# Nanobody variants against a glutaredoxin domain

The target was a glutaredoxin domain-containing protein from Gammaproteobacteria. Its binding site combined a cysteine-bearing loop and the adjoining helix, the face of another helix, a glycine-rich loop and a nearby strand.

Target sequence: MKKRQTRITLYSSRNCSHCRRAKAYLKEHHIPFTEQDVERNRRAQLDFMRAGGRGVPLIMVGEQQVHGFEPRQLQRALRQAGFDV

Starting nanobody: EVQLVESGGGLVQAGGSLRLFCAASGFTSDLHPMAWLRQAPGKRREWVADINPGGQAKYADSVKDRFTISRDNAKNTVSLQMNSLKPEDTAIYFCARPTTLEFPHPPYWDKEPVYWGQGTQVTVSS

Co-folded model of the target and the binder:
Amino acid sequence: MKKRQTRITLYSSRNCSHCRRAKAYLKEHHIPFTEQDVERNRRAQLDFMRAGGRGVPLIMVGEQQVHGFEPRQLQRALRQAGFDV
Amino acid sequence: EVQLVESGGGLVQAGGSLRLFCAASGFTSDLHPMAWLRQAPGKRREWVADINPGGQAKYADSVKDRFTISRDNAKNTVSLQMNSLKPEDTAIYFCARPTTLEFPHPPYWDKEPVYWGQGTQVTVSS
Repeated sequence: MKKRQTRITLYSSRNCSHCRRAKAYLKEHHIPFTEQDVERNRRAQLDFMRAGGRGVPLIMVGEQQVHGFEPRQLQRALRQAGFDV
Repeated sequence: EVQLVESGGGLVQAGGSLRLFCAASGFTSDLHPMAWLRQAPGKRREWVADINPGGQAKYADSVKDRFTISRDNAKNTVSLQMNSLKPEDTAIYFCARPTTLEFPHPPYWDKEPVYWGQGTQVTVSS
């Protein structure tokens, strides 16, 4: 059974244009998410590294990884997780 | 100021091995991926390998299974172990790091703003 509310985490940093665009996308579509600044949050830093982060933004849709702001890939991951986008 | 200094290059016979080192300084975060690229005479600079902060590596097909990239975040170093060297591996080898944490996937190391070292020459003779 798929959970009703898949956890969405946005790993970001300051001065990141694609992070701002990713955040705007999630807000526009009313997707609940947690933002974690990888430069200011040590736990977020470790989680980013374990998830295979290679740069920001990294968007985790449950266990799925969306690297960078790739709107089609993000939309696909969100739809697979049950979000209406 | 970010500085990258490569070392370990030299002359080696085909089939031999070399280990390259990249000493990085001037930054306080180990959250950036690091890469090795190379430029052969008369050729464009090409991507060889990169490694993310978590230690996960990717390789160009031409060097896969012969080269190993690794990093020591405590020492701010990245290395490239090169085994079974061939004459076509002859090139200047460069270490690279992105200028920011905002770095696209897949990495386009030769098209993005990156810090480069001066390079180290590797020459593989027959």

All structures were generated by a model, and every effect on binding was predicted from those interfaces rather than measured. Numbering is sequential along each chain and follows no antibody scheme. Each variant was built on the best design so far, the incumbent, and compared with it.

## The CDRs around the glycine-rich loop

The first variant combined D50→S in CDR2 with L101→R in CDR3. Binder D50 had formed a salt bridge with target R54, while binder L101 had rested against target E39 and shared a backbone hydrogen bond with target V56. Predicted binding was greatly reduced, and the nanobody could not be placed reliably. Serine cannot form a salt bridge, a plausible cost, although the arginine may also have contributed.

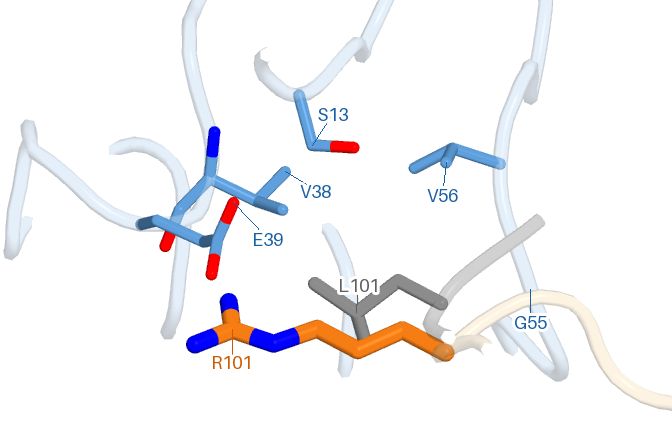
L101→R, with the variant laid onto the earlier pose, showing the old side chain in gray, the new one in orange and target residues including E39 and V56 in blue. In every panel, a dashed line is a polar contact in that particular model; the description keeps to bonds found in a majority of the models.

N52→D was paired with F103→S. Binder N52 had hydrogen-bonded to the backbone of target G52 and leaned on target R54, and binder F103 had only grazed target R54, G55 and V56. The modelled interaction got weaker. D52 lost the hydrogen bond, perhaps because aspartate lacks asparagine's donor group. S103 made hydrogen bonds with target H18, R54 and V56, but binder P33 and H105 lost contact with target R54 and H67, respectively.

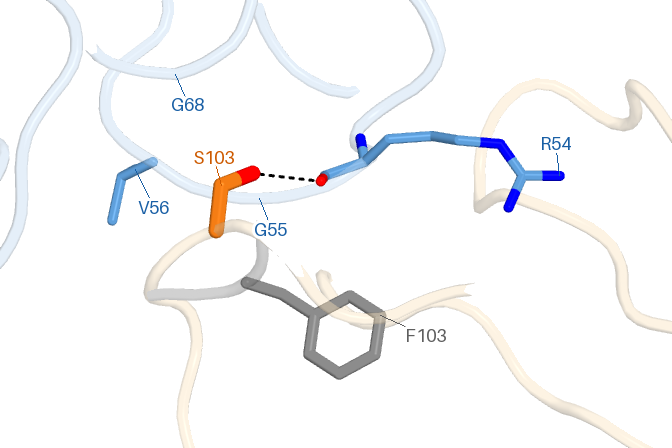
F103→S beside target R54, G55, V56 and G68.

N52→R and F103→N replaced the same hydrogen-bonding amide and loosely placed ring. Predicted binding fell sharply, with no dependable pose to inspect. An arginine so close to target R54 might be repelled, but its effect could not be separated from the loss of the ring.

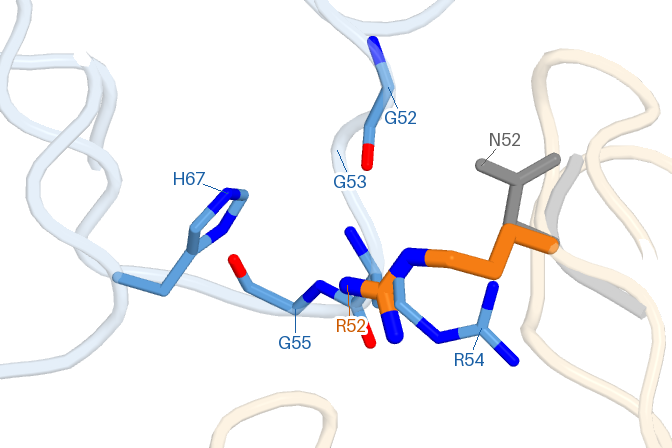
N52→R laid onto the earlier pose, near target G52, G53 and R54.

Next came L31→R with F103→Y. Binder L31, in CDR1, had nestled among target V38, Q45, F48 and M49, while F103 had skimmed the glycine-rich loop. The modelled interaction became much weaker, and its geometry was uncertain. The largely nonpolar patch around binder L31 probably suits a charged side chain poorly, though the tyrosine could share the blame.

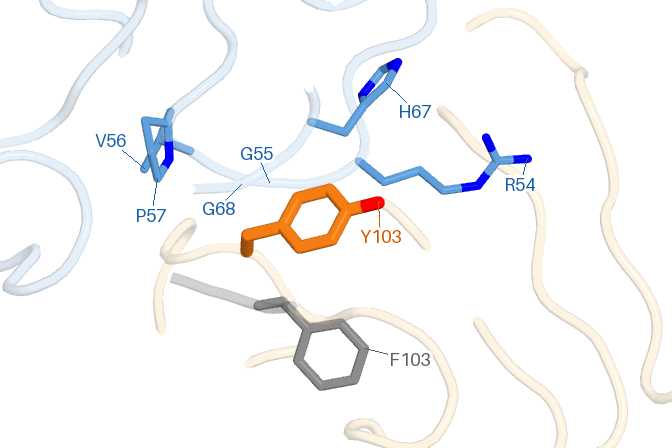
F103→Y with target R54, G55, V56 and H67.

I51→L and L101→P altered a binder isoleucine that had brushed target R54 and the leucine paired with the backbone of target V56. The result was a large reduction in predicted binding, with no reliable placement. Proline has no backbone NH and restricts the chain's shape, so it may have disrupted that pairing. The starting design remained the incumbent.

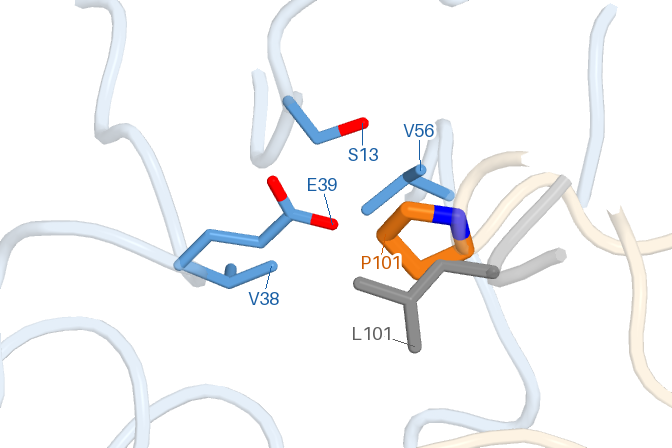
L101→P near target V38, E39 and V56.

## Contacts with target M49 and H67

P53→Y was combined with H105→P. Binder P53 had lain against target M49, and binder H105 against target R54 and H67. Predicted binding improved, and both substitutions entered the incumbent. Y53 still met target M49, and P105 retained only the contact with target H67. Binder N52 moved its hydrogen bonding from the backbone of target G52 to those of M49 and G53, while binder D50 added packing against target R54. Removing a proline from one loop and adding one to another may have adjusted their fit, but neither change was tested alone.

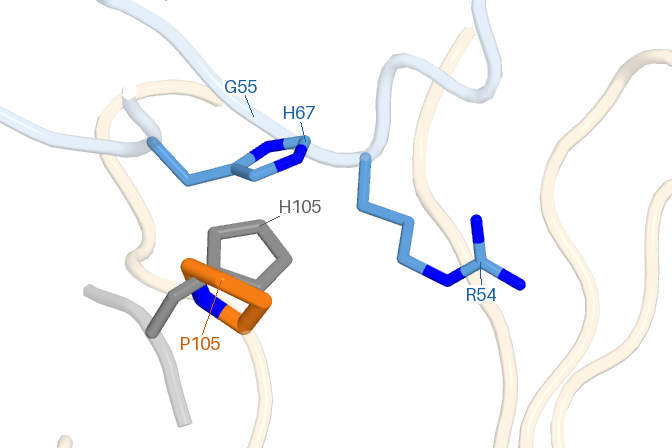
H105→P beside target R54, G55 and H67.

P33→A and P105→D replaced binder prolines that had touched target R54 and H67, respectively. This weakened the modelled interaction. A33 still reached target R54, but D105 had no lasting partner, and binder L101 stopped packing against target V56. Losing either ring could have loosened a loop.

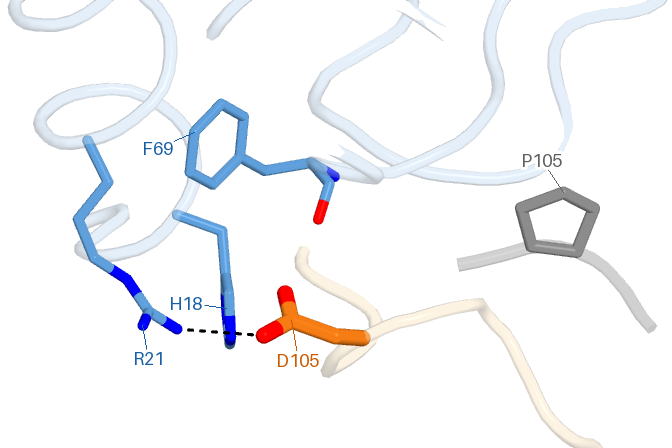
P105→D, with the old binder laid onto the new pose, near target H18, R21 and F69.

## CDR3 between target C16 and V56

F103→Y was then made alone, adding a hydroxyl to a ring in light contact with target R54, G55 and V56. Predicted binding was greatly reduced. Y103 packed against target R54 and G55 and made a backbone hydrogen bond with V56, yet binder L31 lost target V38 and binder P105 lost target H67. Accommodating the hydroxyl may have disturbed the wider interface, so the added local contacts were a poor guide to the outcome.

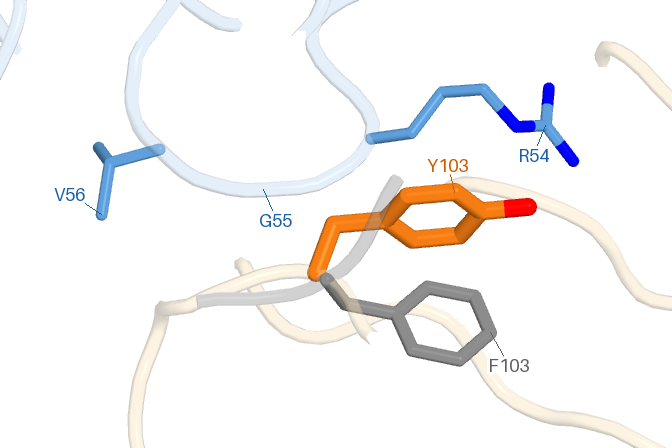
F103→Y with target R54, G55 and V56.

Another single substitution was E102→I. Binder E102 had touched target C16 and H18 and hydrogen-bonded to the backbones and side chains of target S17 and H18. The modelled interaction got far weaker, and no trustworthy pose emerged. Exposed backbone NH groups at the start of a helix often hold a carboxylate well. Isoleucine cannot accept their hydrogen bonds, which likely explains the loss.

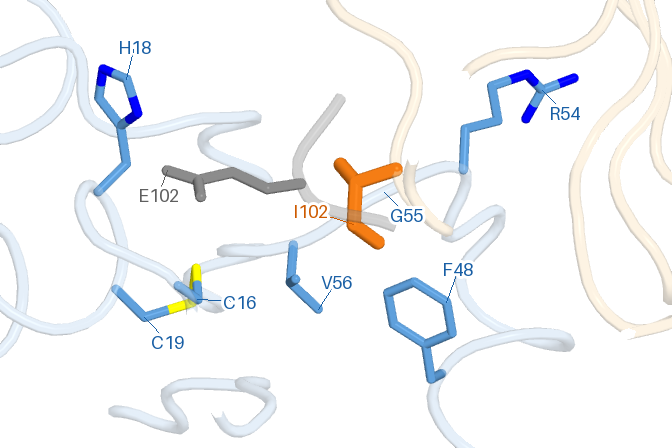
E102→I laid onto the earlier pose, near target C16, H18 and C19.

P33→Y came with L101→S. Binder P33 had flanked target R54, and binder L101 had packed against target E39 and V56 while bonding to the latter's backbone. Predicted binding dropped steeply, leaving the complex poorly defined. Tyrosine may have crowded the target arginine, and serine would offer less packing surface than leucine.

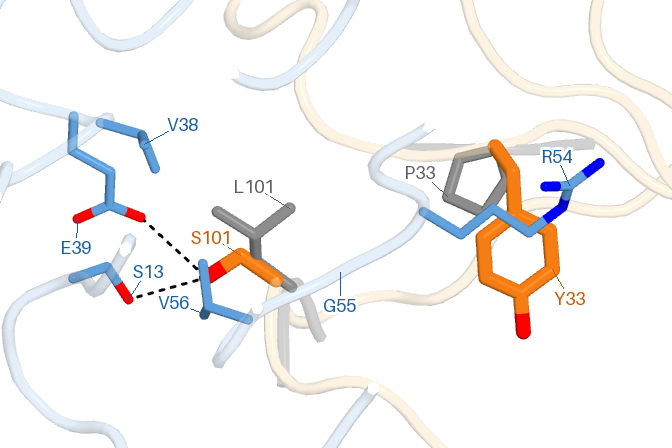
L101→S and P33→Y with target E39, R54 and V56.

## CDR2 and target R54

Y53→V and A57→I changed binder residues that had rested on target M49 and grazed target R54, respectively. A weaker modelled interaction followed. The pose shifted, with V53 now against target R54 and I57 making no stable contact. Binder P33 and D50 both lost that arginine, salt bridge included, which probably outweighed new contacts elsewhere with target H18, F48 and M49.

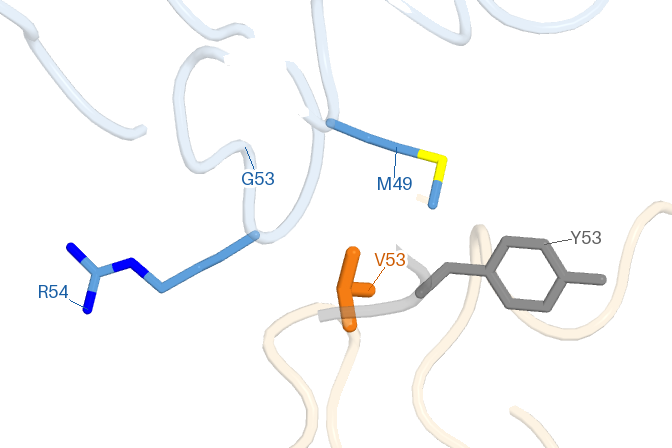
Y53→V beside target M49, G53 and R54.

D50→E was tried with Q56→R. Binder D50 had held target R54 through packing and a salt bridge. Binder Q56 had hydrogen-bonded to the backbones of target R50 and G52 and, through its own backbone, to R54. Predicted binding was much reduced, and the docking was unreliable. Glutamate keeps the charge but may reach too far, while the new arginine would bring positive charge to an already basic region.

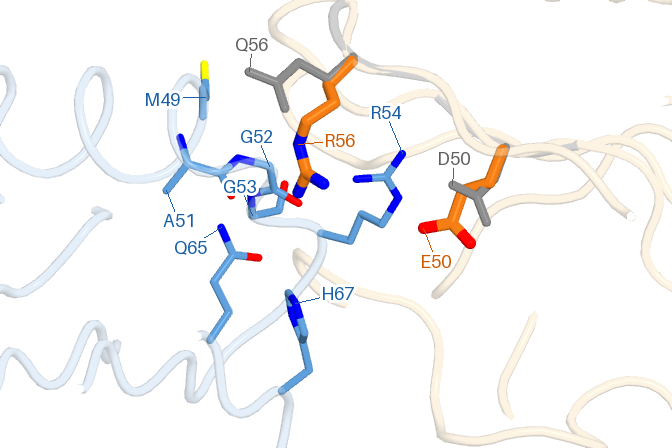
Q56→R and D50→E laid onto the earlier pose, near target G52, R54 and Q65.

I51→Y and Y108→R involved peripheral binder positions: I51 had scarcely reached target R54, and Y108 had no consistent partner. The modelled interaction weakened. Neither new side chain engaged the target steadily, but the pose moved. Binder Y53 settled against target R54 and G55, while binder P33 and D50 lost their hold on R54. The cost was plausibly indirect, through the broken salt bridge.

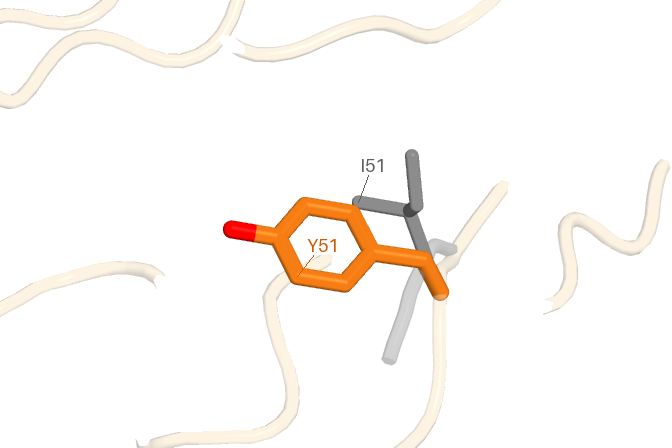
I51→Y, with the old binder laid onto the new pose and no target residue close enough to draw.

## The glycine-rich loop and neighboring strand

P104→I, made alone, replaced a CDR3 proline that had no persistent target contact. Predicted binding improved greatly, and this variant became the incumbent. I104 made no steady contact either, but its neighbor F103 now packed against target R54, G55 and H67. Binder L101 lost its packing with target V56, and binder E102 gave up hydrogen bonds to the target's S17 side chain and H18 backbone. Releasing proline's backbone constraint probably let the adjacent ring seat more fully.

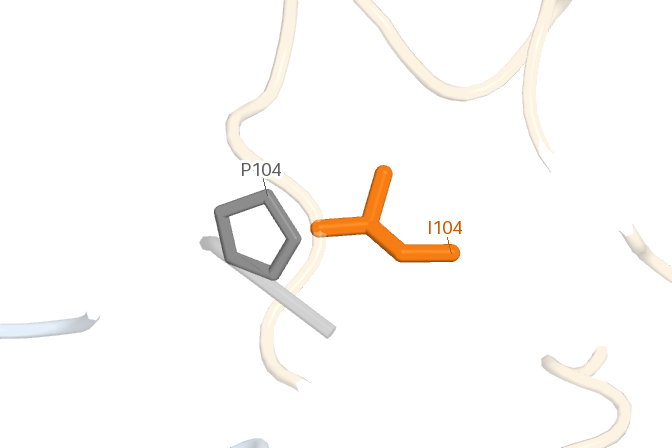
P104→I, with no target residue close enough to draw.

On this background, N52→D was combined with F103→Y. Binder N52 had bonded to the backbones of target M49 and G53 and touched R54. Binder F103 had packed against target R54, G55, H67 and G68, with a backbone bond to V56. The modelled interaction became much weaker. D52 traded its hydrogen bonds for a salt bridge with target R54, and Y103 kept the ring's contacts. Those changes alone did not explain so large a drop, though the earlier single substitution suggested that the hydroxyl was costly.

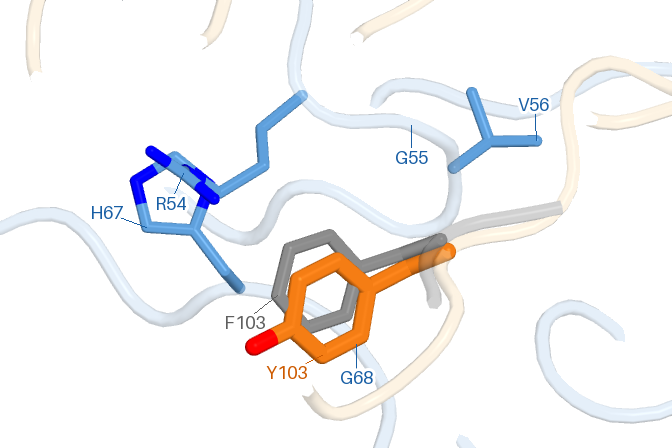
F103→Y among target R54, G55, V56, H67 and G68.

Q56→S was paired with K58→Y. Binder Q56 had hydrogen-bonded with target R50, G52 and R54, and binder K58 had lain against target R54. Predicted binding improved, and both substitutions were kept. S56 only brushed target M49 and G52, whereas Y58 packed against target R54 and H67 and hydrogen-bonded to target Q65 and the G52 backbone. Binder L31 also regained target F48. Replacing a positive charge beside an arginine with a hydrogen-bonding ring is a plausible benefit, although the serine's share remained unknown.

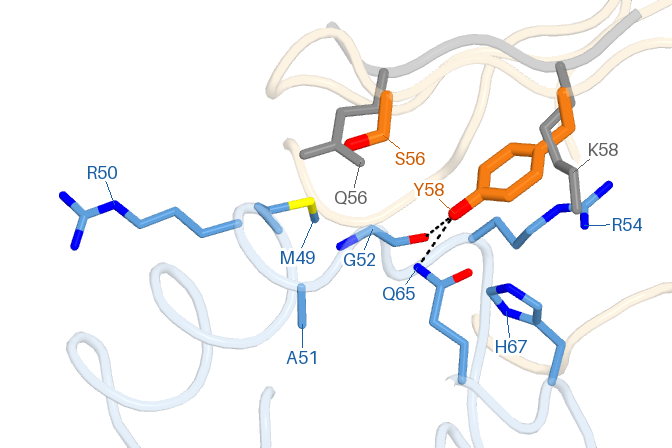
K58→Y and Q56→S with target M49, G52, R54, Q65 and H67.

## The whole interface

The best design carried P53→Y, Q56→S, K58→Y, P104→I and H105→P. Its predicted binding was greatly improved over the start, and its interface was modelled with confidence.

Final nanobody: EVQLVESGGGLVQAGGSLRLFCAASGFTSDLHPMAWLRQAPGKRREWVADINYGGSAYYADSVKDRFTISRDNAKNTVSLQMNSLKPEDTAIYFCARPTTLEFIPPPYWDKEPVYWGQGTQVTVSS

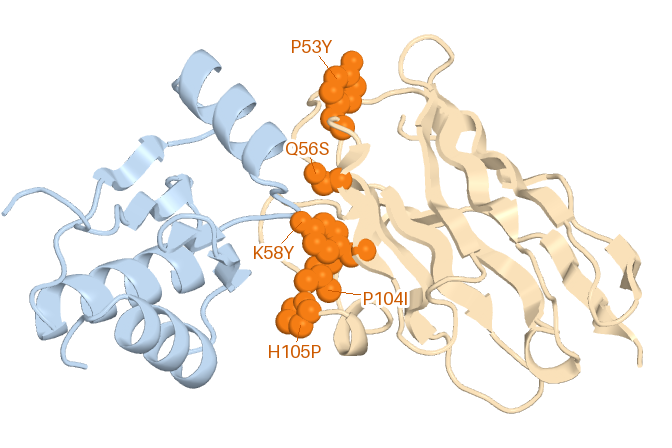
The final complex, with the target in pale blue, the binder in pale orange and side chains that differ from the start as orange spheres.

The predictions favor a binder that surrounds target R54 with an aspartate at position 50, a compact proline at 33 and a tyrosine at 58 that also reaches the target strand. Binder N52 supplies an amide for the target backbone, and binder L31 covers the nonpolar patch around target F48 and M49. In CDR3, they favor leucine at 101 and phenylalanine at 103, both backbone-paired with target V56, and glutamate at 102 against the helix beginning at target S17. Loop shape also appears to matter, since isoleucine was preferred to proline at binder position 104 without steadily touching the target.

The clearest changes to avoid are swapping the binder's carboxylate at 102 for a nonpolar group and adding a hydroxyl to its ring at 103. Paired substitutions argue less directly against arginine at binder positions 31, 52, 56 or 101, and against changes that pull binder D50 away from target R54.